# A nanobody against a DUF960 protein, mutant by mutant

The starting design is a 125-residue nanobody modelled against a DUF960 domain-containing protein from Butyricicoccus pullicaecorum.

Target: MKPRYITCGIQTTIPPWLQTLLWYMRDSMEVSERDYLQIFHLSCDGDRQRIEHTQEQPEYKHIVTIPGEQPVEVKVYIIEDPDHITMLLADEY

Starting nanobody: QVQLVESGGGSVQAGGSLRLSCAASGSTFSINAMGWFRQAPGKEREGVAALRLDYGTTYYANSVKGRFTVSLDNAKNTVYLQMNSLKPEDTALYYCAAAVKKSLFFLRPEAYEYWGQGTQVTVSA

Predicted complex (target, then binder):
């Protein structure tokens, strides 16, 4: 499998359990084809962590809301390149 | 400044092939991606194919995957769109576009700053 990387921003902003969940959500997509760009909108829904996962081609949208002690508010990308895959904050791009 | 000139459009029967060319001139060293877009009458311009110049990775709209191929000839600063197994639904005005700003959205028109005048492709049943 391609090596996977996270950026410094992910390491300092996204707790490890949430990083693991985002990778799992990408890996478990029920879609005919995974796009090179996965978009995760992380938001606070009261005390809960809301995660909206999308891709453009083919269109896909999946929303998960789970308990979280300190929900984070940020947009995250997972970008697949020919020889590696990277998770990064949208503003790091 | 980047200038783009398309050529190769025309009329073809369904099942036929056409090859579009887009010659780039001007400040071509600043181009990060090149794309092909199309617009049928009464419809919005839609992304067809794109090529990012750093890795050479190509991207395709689902409706053209397996039928269209985008490629680059660096020596001529020319990008091509090989269109095979053409369908009447492919009838449109085809545009070449170039992006100088970095973007992740290679099939969105908003990612592209420079546009050609377009070349007509007509596919008859």
């Amino acid at each position: 499998m391609k090596p996977r990387y996270i950026t410094c921003g992910i390491q300092t902003t996204i707790p490890p359990w949430l990083q693991t969940l985002l990778w799992y959500m990408r890996d478990s997509m029920e879609v005919s084809e995974r796009d090179y760009l996965q978009i995760f909108h992380l938001s606070c829904d009261g005390d809960r962590q809301r995660i909206e996962h999308t891709q453009e081609q083919p269109e896909y949208k999946h929303i998960v809301t789970i308990p979280g002690e300190q929900p984070v508010e940020v947009k995250v990308y997972i970008i697949e390149d020919p020889d590696h895959i990277t998770m990064l904050l949208a503003d790091e791009y | 400044q980047v200038q783009l000139v398309e050529s190769g459009g025309g009329s073809v029967q369904a099942g036929g092939s056409l090859r579009l060319s887009c010659a780039a001139s001007g400040s071509t060293f600043s181009i990060n991606a090149m794309g092909w877009f199309r617009q049928a009458p009464g419809k919005e311009r839609e992304g067809v194919a794109a090529l990012r110049l750093d890795y050479g990775t190509t991207y395709y709209a689902n409706s053209v995957k397996g039928r269209f191929t985008v490629s680059l000839d660096n020596a001529k600063n020319t990008v091509y769109l090989q269109m095979n197994s053409l369908k009447p639904e492919d009838t449109a005005l085809y545009y070449c576009a170039a992006a100088v700003k970095k973007s992740l959205f290679f099939l969105r028109p908003e990612a592209y700053e420079y546009w050609g005048q377009g070349t007509q492709v007509t596919v008859s049943a």

Numbering is sequential along each chain, with no antibody scheme. In CDR3, Leu104 and Phe105 lie against a largely hydrophobic patch of target strands, Phe106 touches target Tyr36, and Arg108 pairs with target Glu56. From CDR2, Arg52 pairs with target Asp81, while Tyr55 and Tyr59 rest on target Pro82 and Tyr36, respectively. Framework Lys65 forms a salt bridge with target Glu33.

All structures and effects here are computed, and none has experimental confirmation. Each mutant alters the nanobody and is compared with the parent sequence, the best design up to that point.

## 1. Y59L+S103T

Tyr59 leans on target Tyr36, and Ser103 grazes target Tyr93. The Y59L+S103T form is predicted to grip the target more tightly and becomes the parent sequence. Leu59 keeps the tyrosine's contact, Thr103 makes a backbone hydrogen bond with target Tyr93, and Lys102 and Leu107 reach target Tyr93 and Gln57. A better-seated CDR3 may be responsible, though neither mutation is isolated.

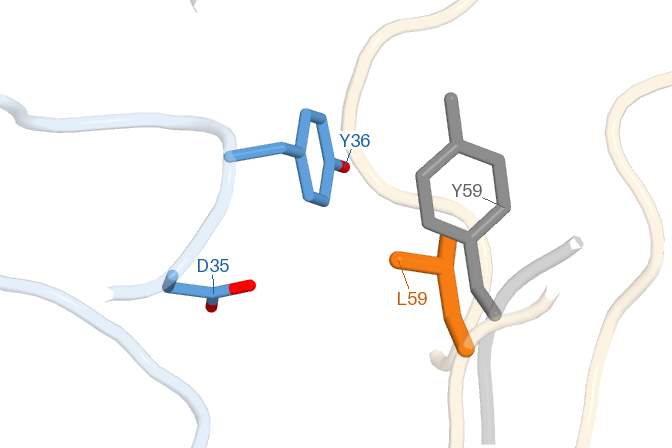
Y59L beside target Asp35 and Tyr36, with the old side chain gray, the new one orange and target residues blue. Each close-up shows one of several predicted models, with close polar atoms joined by dashes; some don't hold up in repeat predictions, and the text doesn't count them.

## 2. L104P

Leu104 contacts target Leu37, Tyr77, Ile79 and Tyr93, and its backbone hydrogen-bonds to target Tyr36. The L104P variant is expected to bind far more strongly and is carried forward. Proline keeps all of these except Ile79. Nearby, Tyr55 trades target Pro82 for His84, Arg52 reaches target Tyr36, Asp54 nears the like-charged target Asp81, and Lys102 and Phe106 lose packing. Proline's ring probably holds the loop in a shape that fits the patch.

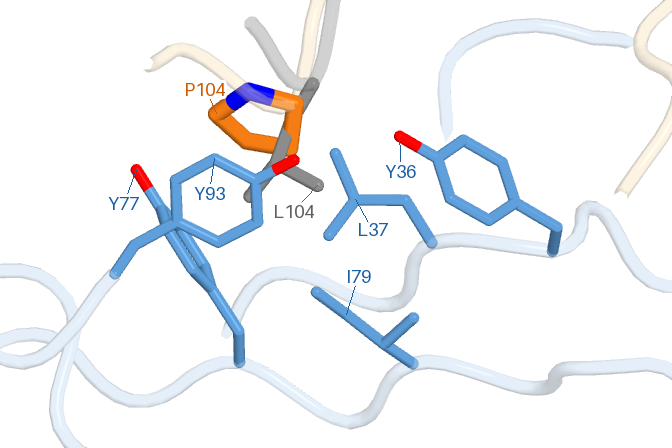
L104P among target Tyr36, Leu37, Tyr77, Ile79 and Tyr93.

## 3. T57S+P104L+F105G

Thr57 touches target Tyr36 and hydrogen-bonds to target Asp81. Pro104 sits on the patch beside Phe105, which covers target Leu37, Ile39, Glu56 and Tyr77. With T57S+P104L+F105G, predicted engagement is severely impaired, and no reliable pose emerges. Leucine was workable in the starting design, so losing the phenyl ring and loosening the backbone with glycine plausibly add to the damage.

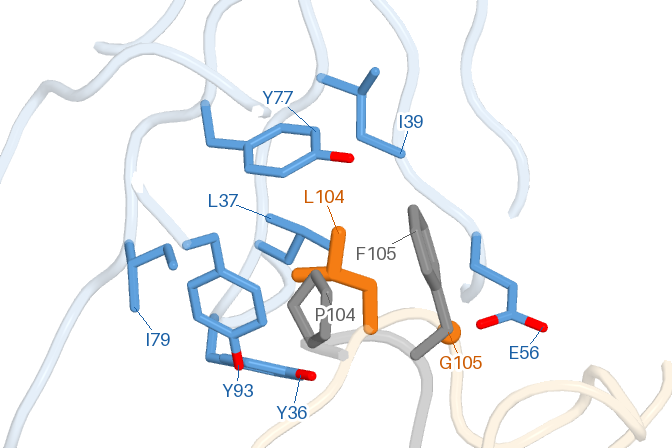
P104L+F105G with target Tyr36, Leu37, Ile39, Glu56, Tyr77, Ile79 and Tyr93.

## 4. Y55A+P104V+R108Q

Tyr55 rests on target Asp81 and His84, Pro104 on the patch, and Arg108 pairs with target Glu56. Y55A+P104V+R108Q probably leaves the modelled binder holding much less tightly. Its placement is uncertain. An aromatic contact, a backbone restraint and a charge pair go together, so the blame cannot be divided.

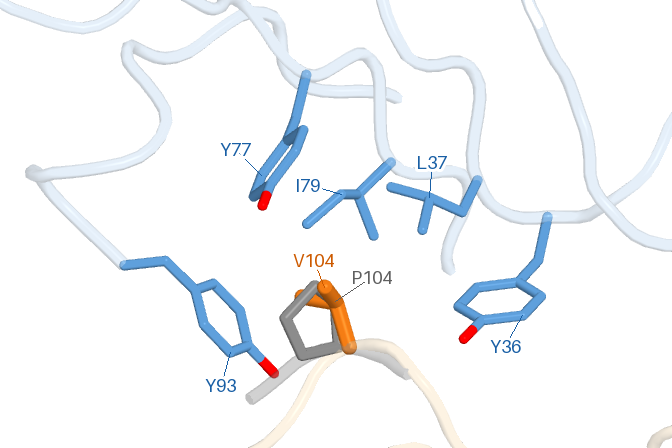
P104V near target Tyr36, Leu37, Tyr77, Ile79 and Tyr93.

## 5. Y55I+K102F+P104G

Tyr55 lies against target Asp81 and His84, Lys102 brushes target Tyr93, and Pro104 meets target Leu37, Tyr77 and Tyr93. The Y55I+K102F+P104G form is predicted to grip far less tightly, without a dependable pose. Glycine offers neither proline's packing surface nor its stiffness, a reasonable suspect among the three mutations.

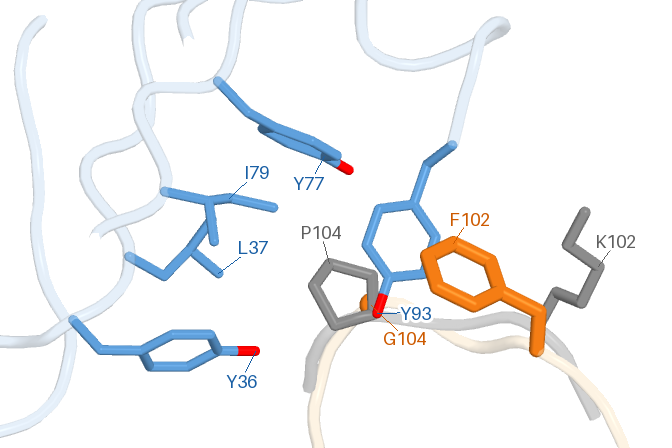
P104G+K102F, laid onto the parent's pose, with target Tyr36, Leu37, Tyr77, Ile79 and Tyr93.

## 6. T57W+L59I+K102I

Thr57 and Leu59 both touch target Tyr36, Thr57 also bonds to target Asp81, and Lys102 skims target Tyr93. The T57W+L59I+K102I variant is expected to bind much more weakly. The complex is poorly defined even with Pro104 intact. Tryptophan may be too bulky for the threonine's place, but it is not tested alone.

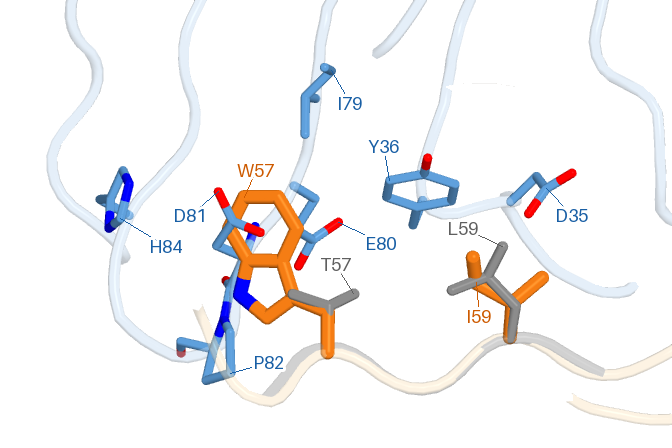
T57W+L59I, laid onto the parent's pose, near target Asp35, Tyr36, Ile79, Asp81 and His84.

## 7. L59Y+P104I+F105P

Leu59 contacts target Tyr36, while Pro104 and Phe105 share target Leu37 and Tyr77. If the binder takes on L59Y+P104I+F105P, its predicted engagement falls sharply, and it finds no convincing position. Tyr59 was present at the start, so the likelier cause is shifting proline one place along, which moves the backbone restraint and removes the aromatic ring.

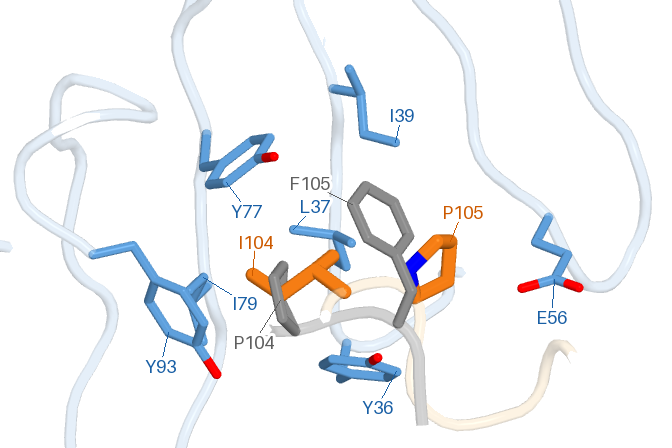
P104I+F105P facing target Tyr36, Leu37, Ile39, Glu56, Tyr77, Ile79 and Tyr93.

## 8. Y55V+L59Y+T103S

Tyr55 touches target Asp81 and His84, Leu59 touches target Tyr36, and Thr103 has its backbone bond to target Tyr93. Y55V+L59Y+T103S leaves the binder with a tighter predicted hold and becomes the parent sequence, undoing both mutations of mutant 1.

Val55 makes no lasting contact, Tyr59 lies on target Tyr36, and Ser103 only grazes target Tyr93. Tyr60 gains a backbone hydrogen bond to target Gln57, Asn62 settles against that residue, and Phe106 gains a backbone bond to target Tyr36. Arg52 and Thr57 leave target Tyr36, and Asp54 no longer crowds target Asp81. The gain may come from this overall reseating.

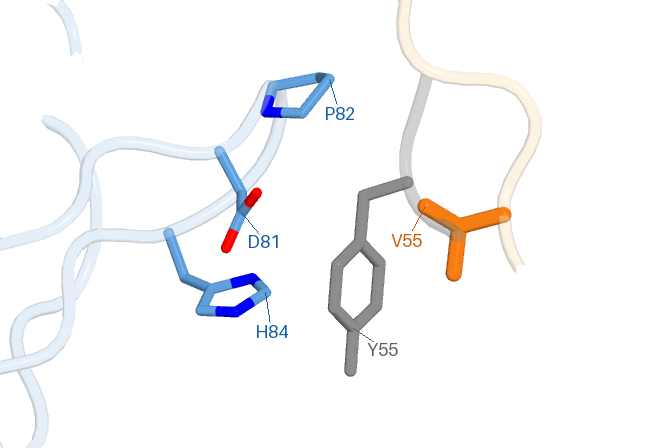
Y55V near target Asp81, Pro82 and His84.

## 9. Y59F+P104N+F105W

Tyr59 rests on target Tyr36, Pro104 on the patch, and Phe105 on target Leu37, Ile39 and Tyr77. The Y59F+P104N+F105W form is computed to grip far less tightly, with no trustworthy pose. Polar asparagine probably suits the patch poorly, and tryptophan may overfill the neighbouring space.

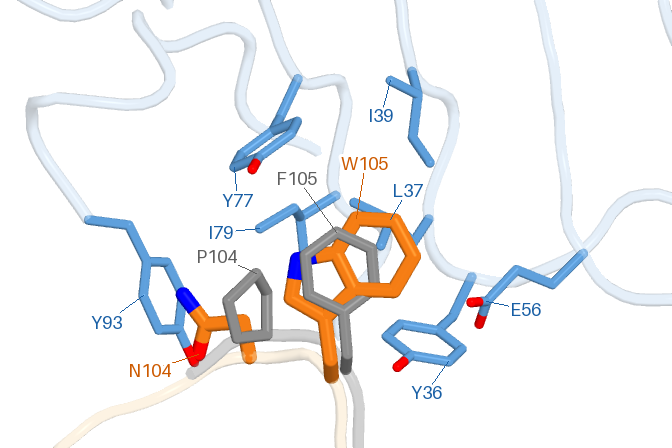
P104N+F105W, laid onto the parent's pose, with target Tyr36, Leu37, Ile39, Glu56, Tyr77, Ile79 and Tyr93.

## 10. A111S

Ala111 in CDR3 has no consistent target contact. The A111S variant is expected to bind on par with the parent sequence, which stays. Serine makes no contact either, so its hydroxyl presumably has little to act on.

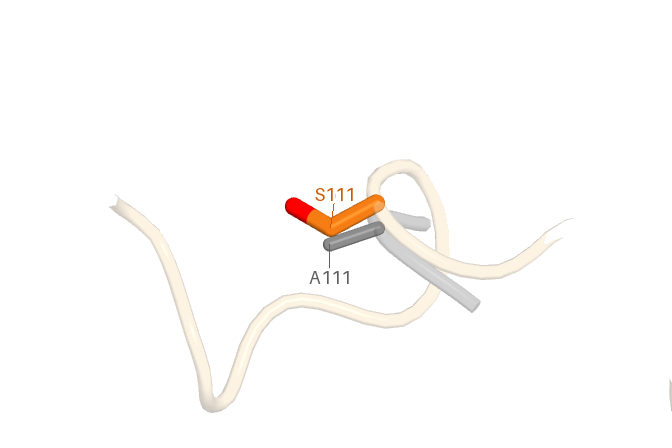
A111S, with no target residue close enough to draw.

## 11. P104F+F105R

Pro104 and Phe105 together cover target Leu37, Ile39, Tyr77 and Tyr93. With P104F+F105R, predicted engagement is badly impaired. Phe104 keeps the backbone bond and touches target Tyr77, Ile79, Leu88 and Tyr93, and Tyr59 gains a hydrogen bond to target Asp81. However, Arg105 merely takes over the target Glu56 salt bridge from Arg108, and neither new residue covers target Leu37 or Ile39. The new contacts apparently cannot repay that loss and the missing proline.

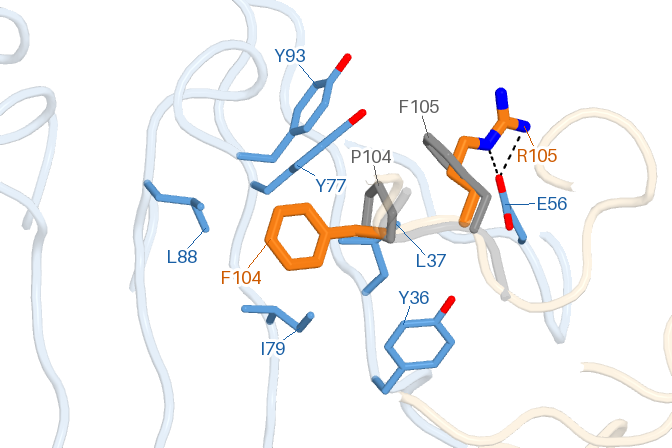
P104F+F105R with target Tyr36, Leu37, Glu56, Tyr77, Ile79, Leu88 and Tyr93.

## 12. D54E+V55Y

Neither Asp54 nor Val55 touches the target consistently. D54E+V55Y probably leaves the modelled binder holding just as tightly, and is not adopted. Both new residues stay clear of the target. Since tyrosine returns without evident cost, valine alone is unlikely to explain mutant 8.

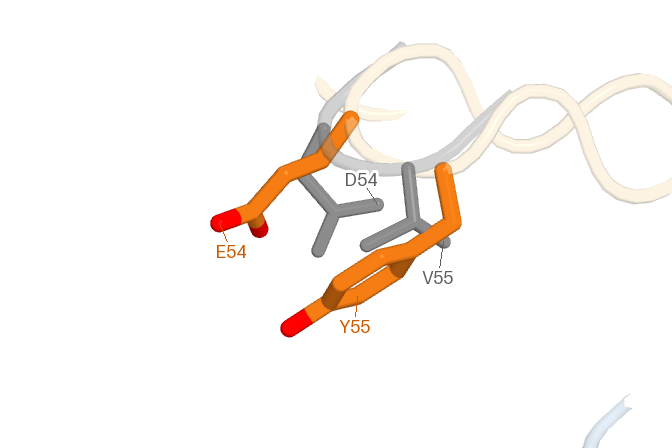
D54E+V55Y, with no target residue within drawing range.

## 13. F106P

Phe106 lies against target Tyr36 and shares a backbone hydrogen bond with it. The F106P form is predicted to grip far less tightly, and its pose becomes unreliable. Proline removes the aromatic ring and the backbone NH, the likely donor in that bond, and may also bend the loop out of register.

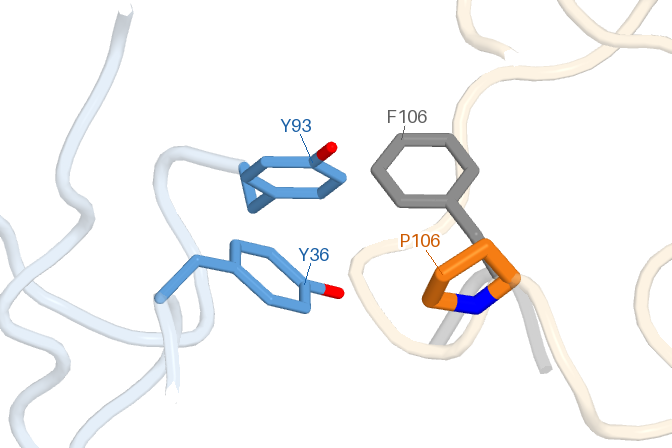
F106P beside target Tyr36 and Tyr93.

## 14. D54E

Asp54 in CDR2 has no regular partner on the target. The D54E variant is expected to match the parent sequence in binding and is not kept. Glutamate also finds no partner, so the same charge on a longer arm seems immaterial.

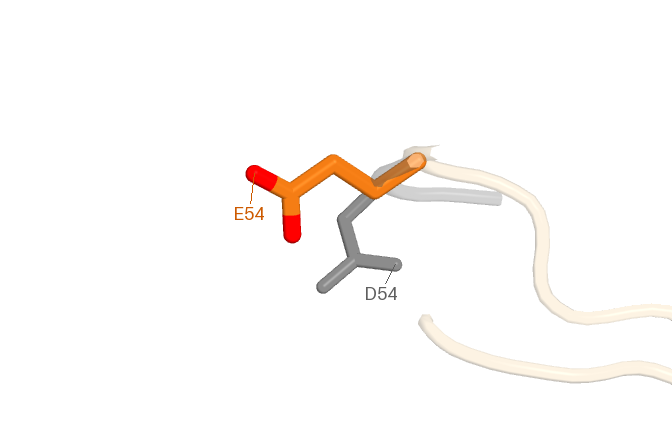
D54E, with no target residue near enough to show.

## 15. D54E+A111S

Asp54 and Ala111 both lie outside the contact surface. If the binder takes on D54E+A111S, its predicted engagement is preserved, and the parent sequence stands. Neither replacement reaches the target. Arg108 loses its packing against target Glu56, apparently at little cost.

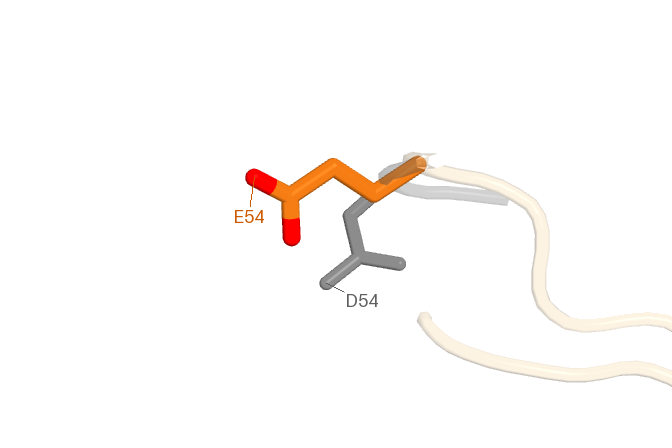
D54E, with no target residue in range.

## 16. S103V

Ser103 only skims target Tyr93. S103V leaves the binder with a much weaker predicted hold. Valine skims the same residue, and the only loss is Asn62's packing on target Gln57, so the contacts do not explain the size of the drop. Similarly branched threonine was tolerated in earlier parents, suggesting that the hydroxyl matters, perhaps for loop shape or solvation.

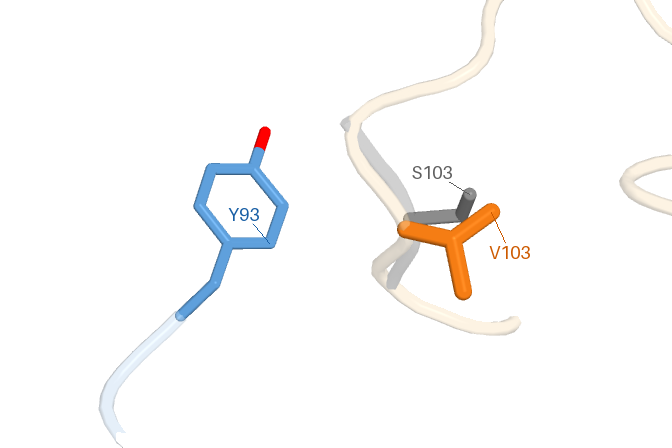
S103V next to target Tyr93.

## 17. P104R

Pro104 nestles against target Leu37, Tyr77 and Tyr93, with its backbone bonded to target Tyr36. The P104R form is predicted to grip far less tightly and has no credible pose. A long, charged side chain probably fits this hydrophobic spot badly, and the loop loses its restraint.

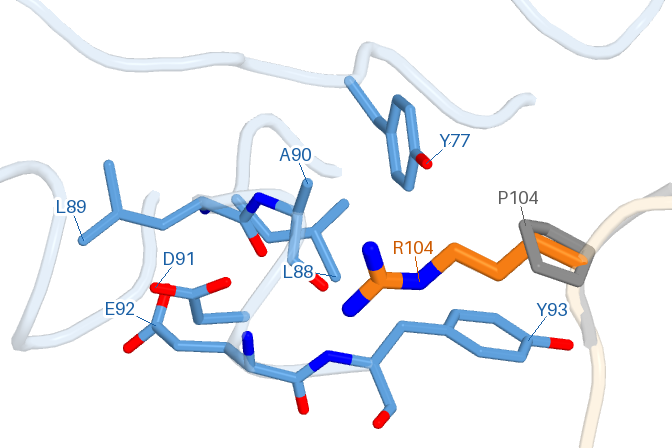
P104R, laid onto the parent's pose, near target Tyr77 and Leu88 through Tyr93.

## 18. R52K+Y59F+F106I

Arg52 pairs with target Asp81, while Tyr59 and Phe106 both touch target Tyr36. The R52K+Y59F+F106I variant is expected to bind much more weakly. Phe59 and Ile106 retain their predecessors' contacts, but Lys52 hydrogen-bonds to target Tyr93 instead of pairing with Asp81. The lost salt bridge is the most visible explanation, though it is not isolated.

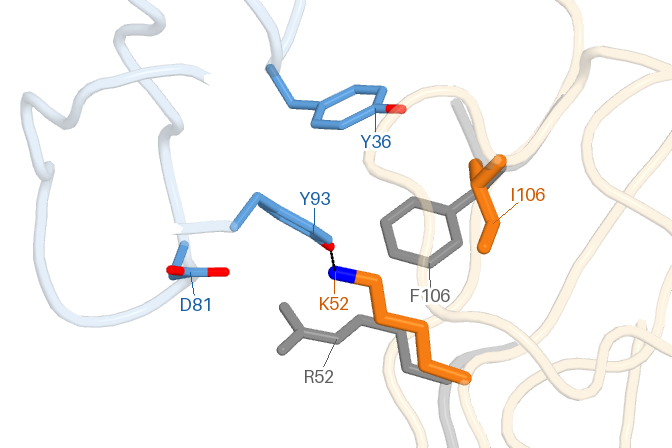
R52K+F106I with target Tyr36, Asp81 and Tyr93.

## 19. L53A+D54E

Leu53 and Asp54 make no persistent target contact. With L53A+D54E, predicted engagement is about the same, and the parent sequence is retained. The replacements make none either, which probably explains the tolerance.

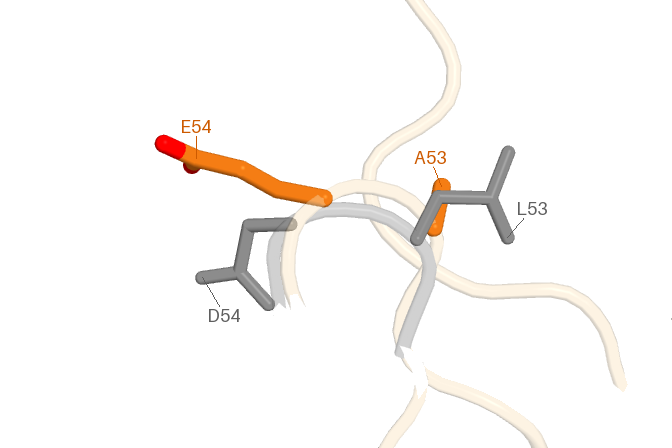
L53A+D54E, with no target residue close enough to appear.

## What this target wants

The best design is mutant 8, which differs from the start only by Y55V+L104P. It is predicted to bind far better, with a confidently modelled interface.

Final nanobody: QVQLVESGGGSVQAGGSLRLSCAASGSTFSINAMGWFRQAPGKEREGVAALRLDVGTTYYANSVKGRFTVSLDNAKNTVYLQMNSLKPEDTALYYCAAAVKKSPFFLRPEAYEYWGQGTQVTVSA

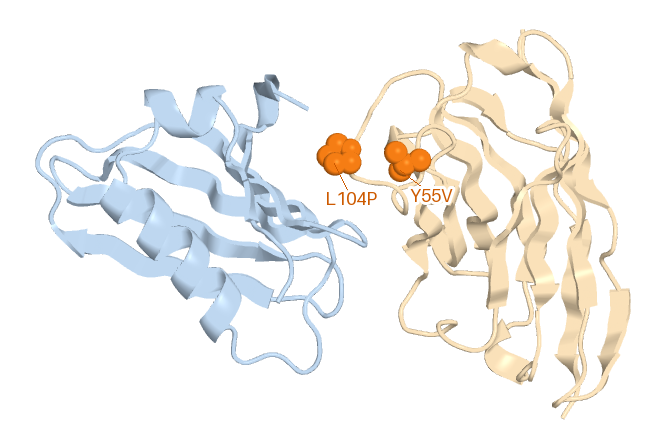
The final complex, with the target pale blue, the binder pale orange and the side chains that differ from the start as orange spheres.

The predictions favor a compact, rigid, hydrophobic CDR3 tip: Pro104 against target Leu37, Tyr77 and Tyr93, and Phe105 over target Leu37, Ile39 and Tyr77. Proline at 104 is the one gain traced to a single mutation, whereas Phe105 is only ever changed alongside it. Target Tyr36 takes backbone hydrogen bonds from binder positions 104 and 106, and packing from Phe106 and Tyr59.

Around this core, the models favor positive residues facing the target's acids: Arg52 with Asp81, Lys65 with Glu33, and Arg108 with Glu56. Binder Tyr60 and Asn62 add backbone bonds to target Gln57, while Thr57 and Lys102 rest on target Pro82 and Tyr93.

Position 103 appears to want a small hydroxyl side chain, and positions 53, 54, 55 and 111 tolerate the changes tried on the final design. The predictions argue against replacing Pro104, stripping the ring from 105, or placing proline at 106 or valine at 103.